# Reading side-chain substitutions in a minibinder against a Bacillota thioredoxin family protein

The target was a thioredoxin family protein from Bacillota.

Target sequence: MKYKQIFNSGVTFQQFYDTAQDRYKNYANNAIRNYLNLERYLEKVSSITSKFNILAIGENWCIDSIINIPVVHWLEKNNENIKLKVIDTDSYSKFMPNEKVITPTFIIMNQEYQEIGKWVQYPKRIIDVVESKDQVRVIVEKRRYRQGEYIVDTLKEVLDILINYRNNIYLGRRK

Starting binder sequence: PSAAEYDMMERYAKRVLRRMAARGSQDATDLLEIIDELRRGANGGDQDALEELQEALPQFMLQ

Here is the predicted structure of the unmutated complex.
């Protein structure tokens, strides 16, 4: 399957982080400083025994990429069954030339590298704020987001995809 | 935009936000604090604070 080849071509989170300019590392550091807010989910994360491969398509000069990819790195650190690889959009497009990608996109795959879900750009909280068209609220909430205050929303949304997949296998159905 | 244009945007935005805050908008109160924090950082040489301020002010003016 082409996704296995793409995943194996990706870089580690450490490589993605280390090659970022200092300005963008600061945004990743905002997310990392808020990792304590994810700890209440450690029991739920530890309960995942199925293997997952997560391909993050993103750029280390994209604020949305460098804020949210650390959340998947936290998952990888806290569960040996979850693996992360990062690929930039140019490299991804060489495999998938007709696919338009909003960064970041997390392609979430099972052990056989079959896509089970996607997570795109930023959490629903920020989608709702942008769609409100209240520019004062947009500015305030985007700053909080860029300070890492909403990484728990990203974690919950990614975990929901993983857990819904497990439930669907248990029920013998796929959506 | 020139530096003078950004200064005019900042003064206008603060005036509008103060009226909104006086009418009870917590988002307006929060944005006033953010603008002041960014301005203090920019005045102290923080280039990232200046760029964030210069990103935020035109977005506010789009209302």

Every binding outcome here rests on a predicted interface, so structures and outcomes alike were computed rather than measured.

## 1. Candidate I34V

I34V was predicted to impair binding. In the parent sequence, I34 on the binder's second helix lay against target V140 and R143. Valine keeps the branched shape of isoleucine but is one carbon shorter, so it may have filled that space less well. No reliable bound structure emerged to confirm this.

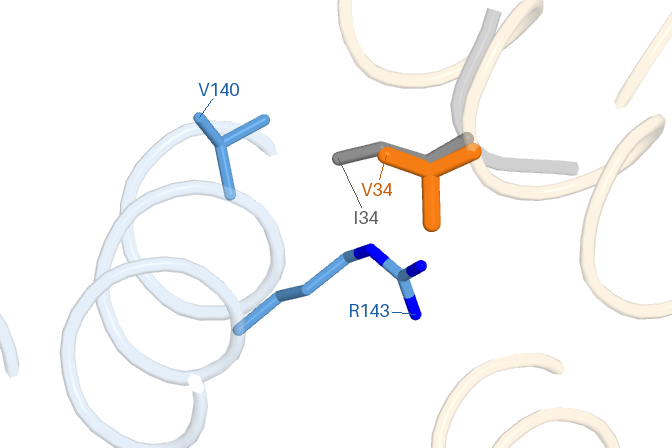
I34V beside target V140 and R143, with the old side chain in gray, the new one in orange and target residues in blue. In every panel, a dashed line is a polar contact in that particular model; the description keeps to bonds found in a majority of the models.

## 2. Candidate D30P

Once D30P was introduced, the design became a weaker binder in the prediction. Binder D30, also on the second helix, had rested on target V140 and formed a salt bridge with R144. Proline has no charge to offer the arginine and tends to disrupt helices. Either could have mattered, and the variant's placement was too uncertain to separate them.

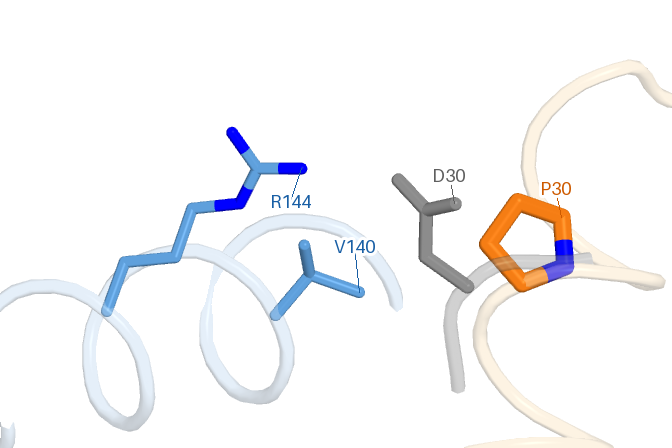
D30P with target V140 and R144.

## 3. Candidate D27S

The D27S variant was predicted to bind the target more strongly than the parent sequence. On the binder's second helix, D27 had made a salt bridge with target R137, but it also sat near the acidic target residues D134 and E141. Serine stayed against R137 without carrying a charge. Relief from repulsion plausibly outweighed the loss of that bridge and of another between binder D48 and target R23. D27S was carried forward.

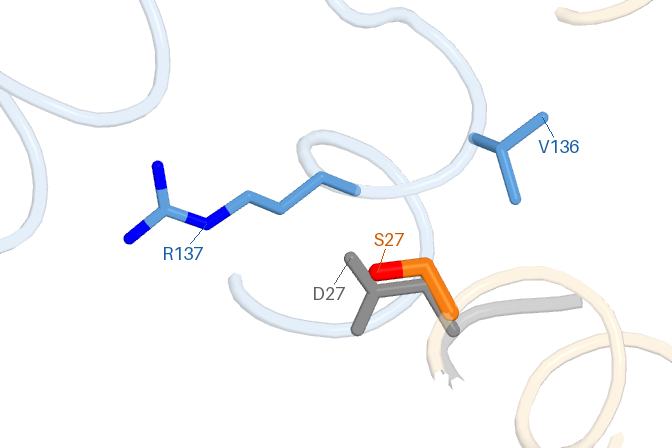
D27S with target V136 and R137.

## 4. Candidate L31V + E37M + A56T + Q59K

The computed consequence of L31V + E37M + A56T + Q59K was a large loss in binding. Binder L31 had nestled among target V136, I139 and V140, and E37 had paired with target R143. On the binder's third helix, A56 had grazed target I139, while Q59 lay against it and hydrogen-bonded to Q135. Shortening the leucine could have loosened the hydrophobic contact, but no dependable complex was modelled and no single substitution could be blamed.

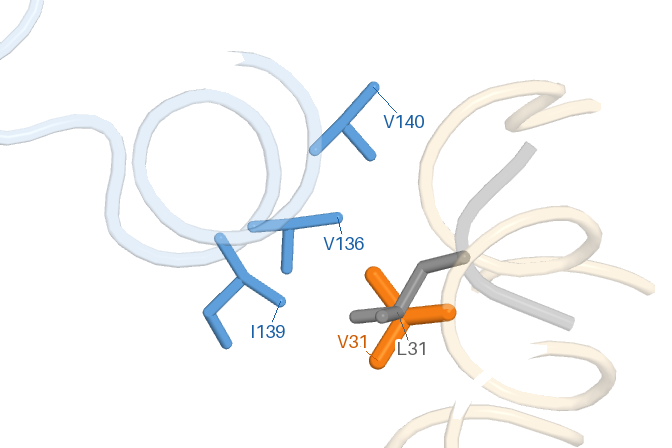
L31V with target V136, I139 and V140.

## 5. Candidate R23A + D30E + N43D + Q59S

Relative to the parent sequence, R23A + D30E + N43D + Q59S was predicted to bind worse. Binder R23 and N43 had made no lasting contact with the target. D30E kept the charge facing target R144 but moved it outward by one carbon, and Q59S shortened the side chain that had met target Q135 and I139. The variant could not be placed with confidence, leaving the cause open.

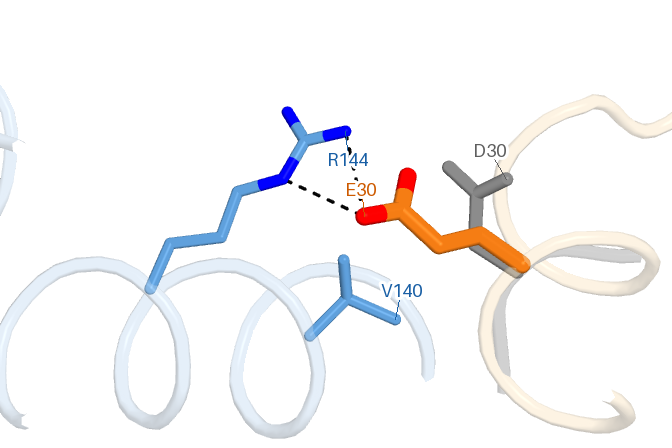
D30E with target V140 and R144.

## 6. Candidate D30S + L31M + L38Y + A56L

D30S + L31M + L38Y + A56L was expected to impair binding severely. Serine removed the binder's charge opposite target R144, and flexible methionine replaced the branched leucine against target V136, I139 and V140. Binder L38 and A56, which had only brushed target R143 and I139 respectively, both grew larger. Lost charge pairing and altered packing were both plausible causes, but there was no trustworthy bound structure to inspect.

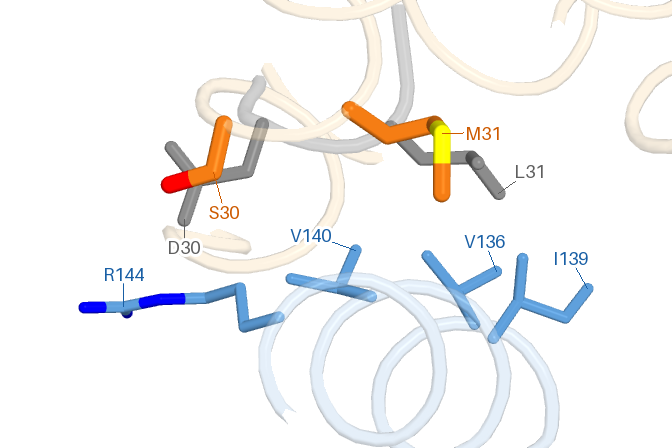
L31M and D30S with target V136, I139, V140 and R144.

## 7. Candidate D30E + E52I + Q59E + Q63I

With D30E + E52I + Q59E + Q63I in place, the design became a much weaker predicted binder. E52, on the binder's third helix, had formed a salt bridge with target R143, which isoleucine cannot do. Binder Q59 and Q63, both touching target Q135, became acidic and hydrophobic respectively, and the acid facing target R144 was lengthened. No convincing complex emerged, and the effects could not be separated.

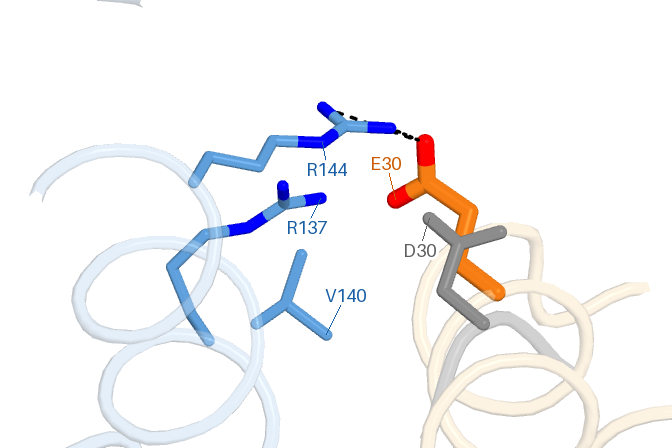
D30E with target R137, V140 and R144.

## 8. Candidate D48Y + E51D + E52M + F60I

When D48Y + E51D + E52M + F60I was assessed, it was predicted to bind less strongly than the parent sequence. Binder Y48 leaned on target R23 more fully than the aspartate had, but the shorter D51 lost the salt bridge to that arginine. Binder M52 gave up the bridge to target R143 and only skimmed target Y27.

Binder F60 had covered target V136, whereas I60 made just a glancing contact with I139, and binder Q63 now met V136. The new contacts apparently did not make up for the lost ones, although no substitution was isolated.

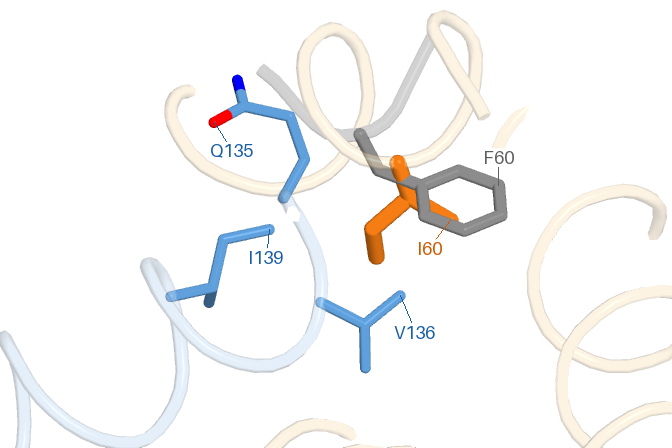
F60I with target Q135, V136 and I139.

## 9. Candidate A56I

For complex formation, A56I brought a predicted gain. Alanine on the binder's third helix had scarcely reached target I139, while isoleucine packed against it, probably burying more nonpolar surface. Binder Q59 now made a backbone hydrogen bond with target Q135, and binder E37 lost its salt bridge with target R143. A56I joined D27S in the parent sequence.

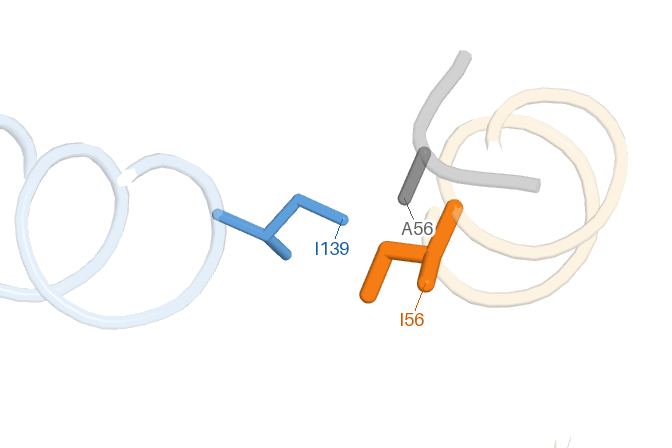
A56I with target I139.

## 10. Candidate M20F + D30E + L31I + Q59M

Compared with the parent sequence, M20F + D30E + L31I + Q59M was computed to bind far worse. M20, on the binder's first helix, and L31 had both contacted target V136, with L31 also reaching I139 and V140. Their replacements stayed hydrophobic but differed in shape, which may have spoiled the fit. However, the binder side chains facing target R144 and Q135 changed too, and the modelled placement was unreliable.

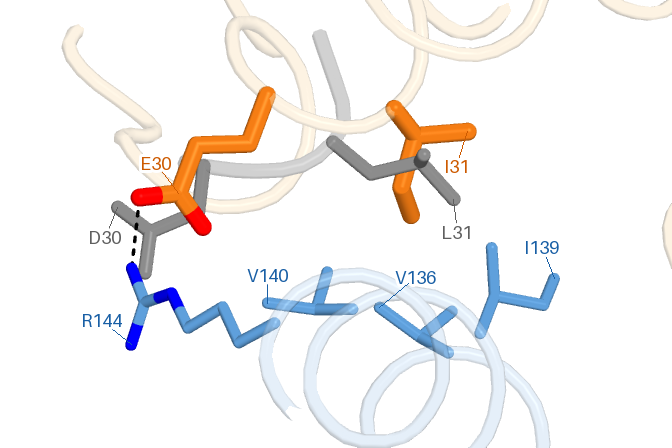
L31I and D30E with target V136, I139, V140 and R144.

## 11. Candidate L38A

L38A was predicted to weaken binding. L38, on the binder's second helix, had touched target R143 only lightly, and alanine made no sustained contact. A new salt bridge from binder E55 to target R146 did not rescue the variant. So small a lost contact explained the result poorly, and the leucine may also have supported the binder's own helix packing.

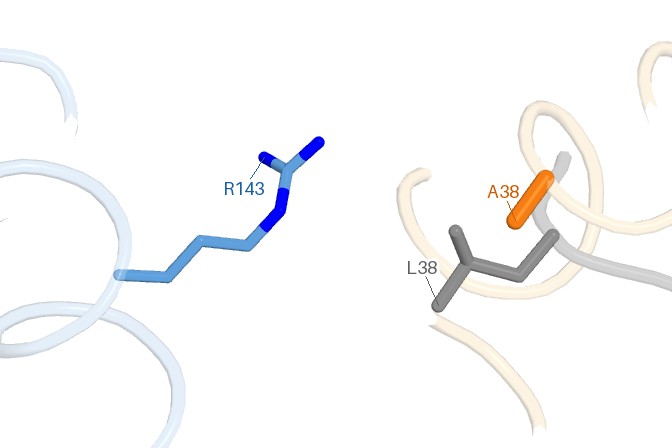
L38A with target R143.

## 12. Candidate D30N + I34W + L38Q + E52H

After D30N + I34W + L38Q + E52H was introduced, the design was predicted to be a far weaker binder. D30N and E52H removed the acids paired with target R144 and R143. I34W put a bulky ring where isoleucine had fitted against target V140 and R143, and L38Q made a neighbouring binder position polar. Any of these could have contributed, and no credible bound arrangement was found.

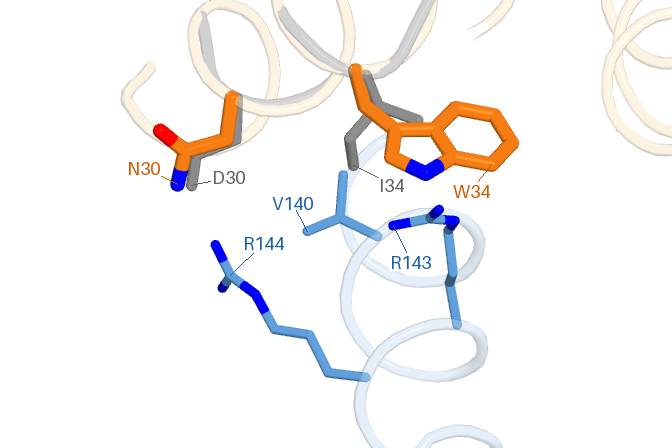
I34W and D30N, laid onto the parent's bound position, with target V140, R143 and R144.

## 13. Candidate Q59D

In the assessment of Q59D, the variant was predicted to bind about as strongly as the parent sequence. Binder Q59 had lain against target I139 and made a backbone hydrogen bond with Q135, while the shorter aspartate kept neither contact steadily. These interactions therefore seemed to contribute little, showing that a visible contact need not be an important one. The parent sequence kept Q59.

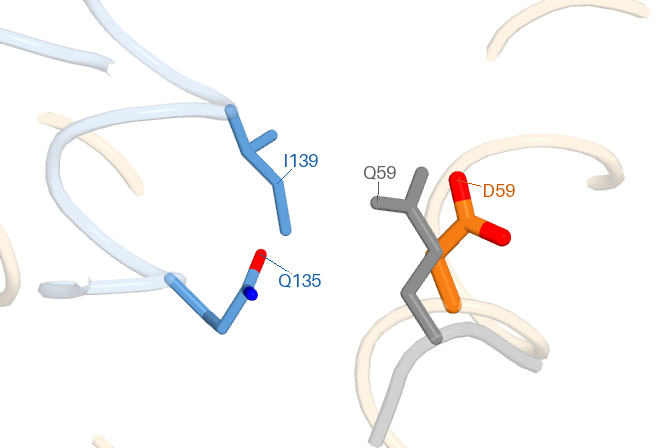
Q59D with target Q135 and I139.

## 14. Candidate I34L

The modelled effect of I34L on complex formation was a large loss. Leucine has the same composition as isoleucine but branches one carbon farther from the backbone, and the variant found no well-defined position on the target. Together with I34V, this suggested that the space beside target V140 and R143 called for isoleucine's particular shape as well as its hydrophobicity.

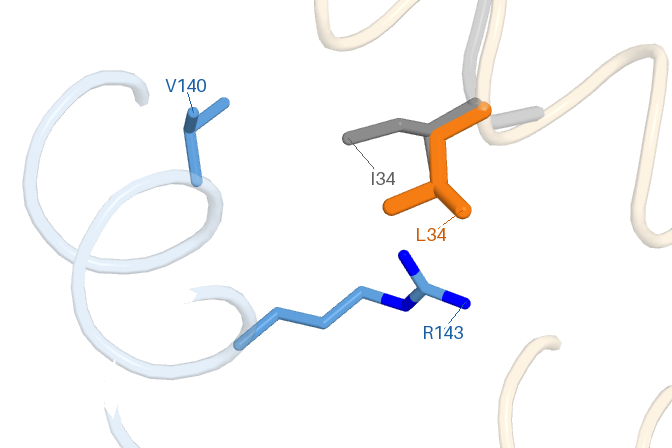
I34L with target V140 and R143.

## 15. Candidate S27D

Relative to the parent sequence, S27D was expected to bind worse. Binder S27 had sat against target V136 and R137. Aspartate restored the salt bridge with R137 but lost the V136 contact and again put negative charge near target D134. Elsewhere, binder E37 regained its bridge to target R143, while binder E52 stopped packing against that arginine. This reversal supported the inference that an acid at position 27 cost more than its salt bridge returned.

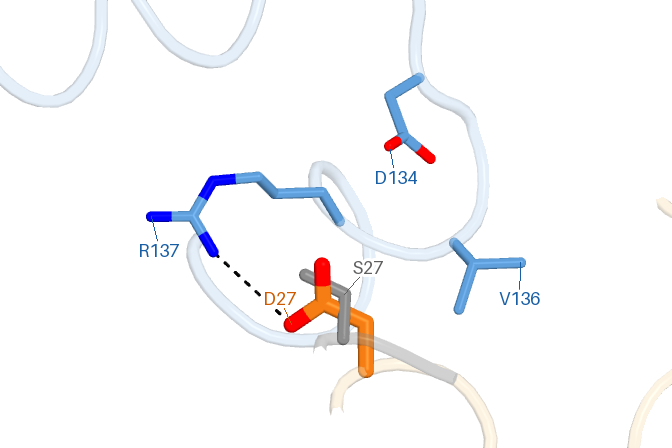
S27D with target D134, V136 and R137.

## 16. Candidate K14R + Q26R + G41A + P58R

K14R + Q26R + G41A + P58R was predicted to improve binding greatly. None of these binder positions held a steady contact with the target before or after, so direct contacts did not explain the gain. Replacing glycine and proline often stabilizes helices, which might have applied in the binder's second and third helices, and the net charge also became less negative. No substitution could be credited alone, and all were carried forward.

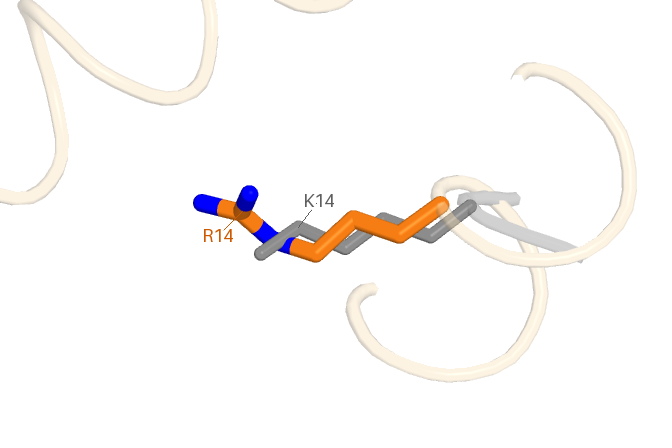
K14R, with no target residue close enough to be drawn.

## 17. Candidate A28F + L31V + L38V + E52Q

Once A28F + L31V + L38V + E52Q was introduced, the design became a much weaker binder in the model. Binder A28 had just grazed target V136, where a phenylalanine ring might have caused crowding. L31V shortened the side chain meeting target V136, I139 and V140. Beside target R143, L38V trimmed a marginal contact and E52Q removed the charge needed for a salt bridge. The complex was too uncertain to assign responsibility.

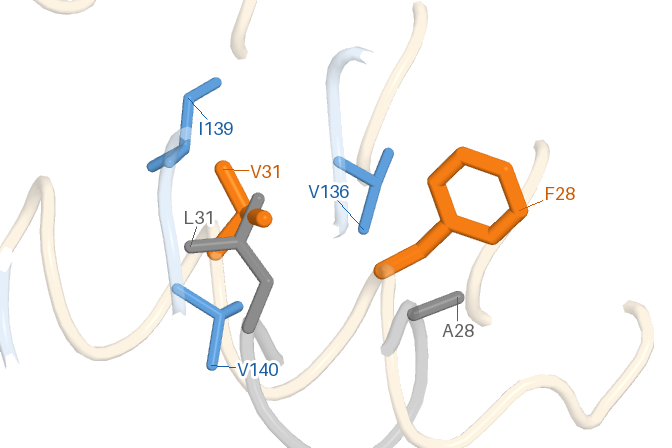
L31V and A28F with target V136, I139 and V140.

## 18. Candidate D30W

Assessed against the target, D30W was predicted to bind far less strongly than the parent sequence. The binder's tryptophan still lay on target V140 and also packed against R144, but the salt bridge was gone. Extra contact surface apparently could not replace the charge pairing, though the ring's bulk may also have been a burden.

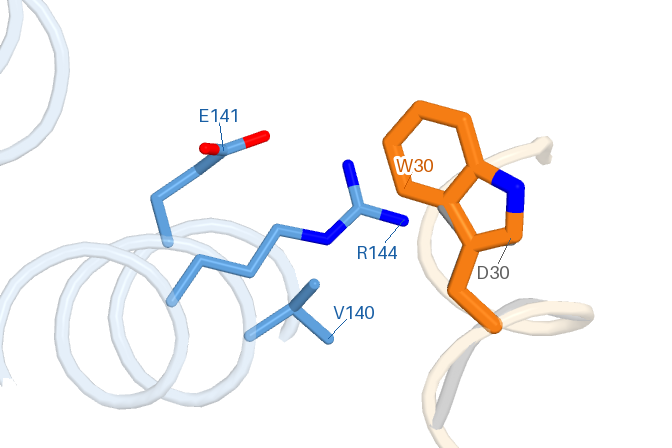
D30W with target V140, E141 and R144.

## 19. Candidate E52K

The predicted consequence of E52K was a large loss in binding. Binder E52 had both rested against target R143 and formed a salt bridge with it. Lysine made only faint contact, and closer packing of binder L38 on R143 did not compensate. Turning an attractive charge pair into a repulsive one was the likely cause.

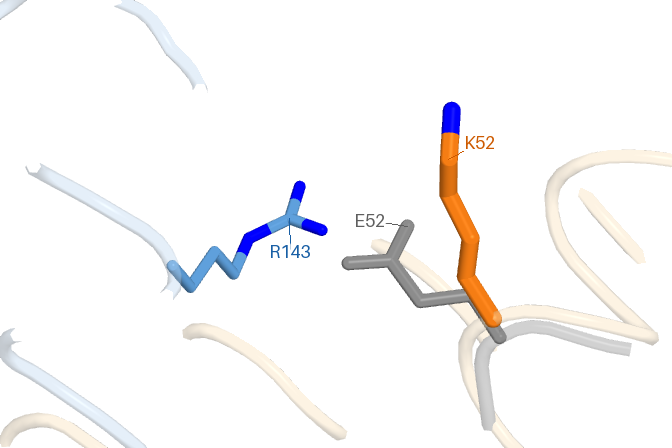
E52K with target R143.

## What the predictions favored for this target

The best design was candidate 16, which carried K14R + Q26R + D27S + G41A + A56I + P58R relative to the start. It had a confidently modelled interface and was predicted to bind far better than the starting binder.

Final binder sequence: PSAAEYDMMERYARRVLRRMAARGSRSATDLLEIIDELRRAANGGDQDALEELQEILRQFMLQ

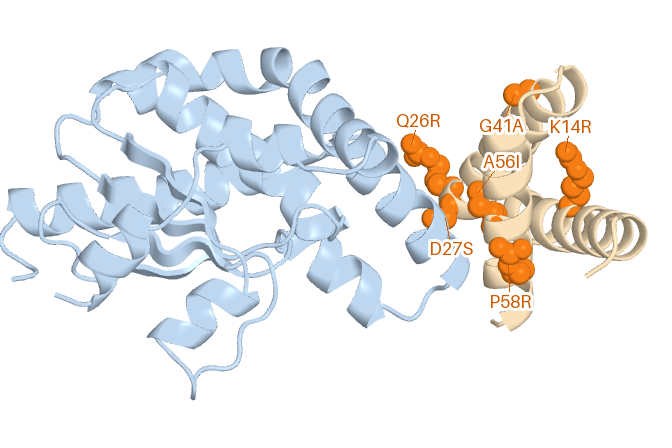
The whole final complex, with the target in pale blue, the binder in pale orange and side chains that differ from the start as orange spheres.

The predictions favored close hydrophobic packing on the helical target patch formed by V136, I139 and V140. Binder L17, M20 and F60 covered V136, and L31 spanned the patch, although none of these was changed alone. Single substitutions gave firmer evidence, favoring isoleucine over alanine at binder position 56, isoleucine over valine or leucine at 34, and leucine over alanine at 38.

Beside that patch, the predictions favored acids facing the target's arginines, with binder D30 opposite R144 and E52 opposite R143. Glutamate at 30 appeared only alongside other substitutions, always in poorer candidates. At binder position 27, near target D134, small neutral serine was preferred to aspartate, while position 59 tolerated losing its contacts. R14, R26, A41 and R58 were favored as a group, away from direct contact with the target.

The changes to avoid, on these predictions, were reshaping I34, trimming L38 to alanine, placing proline or tryptophan at 30, reversing the charge at 52 and returning aspartate to 27.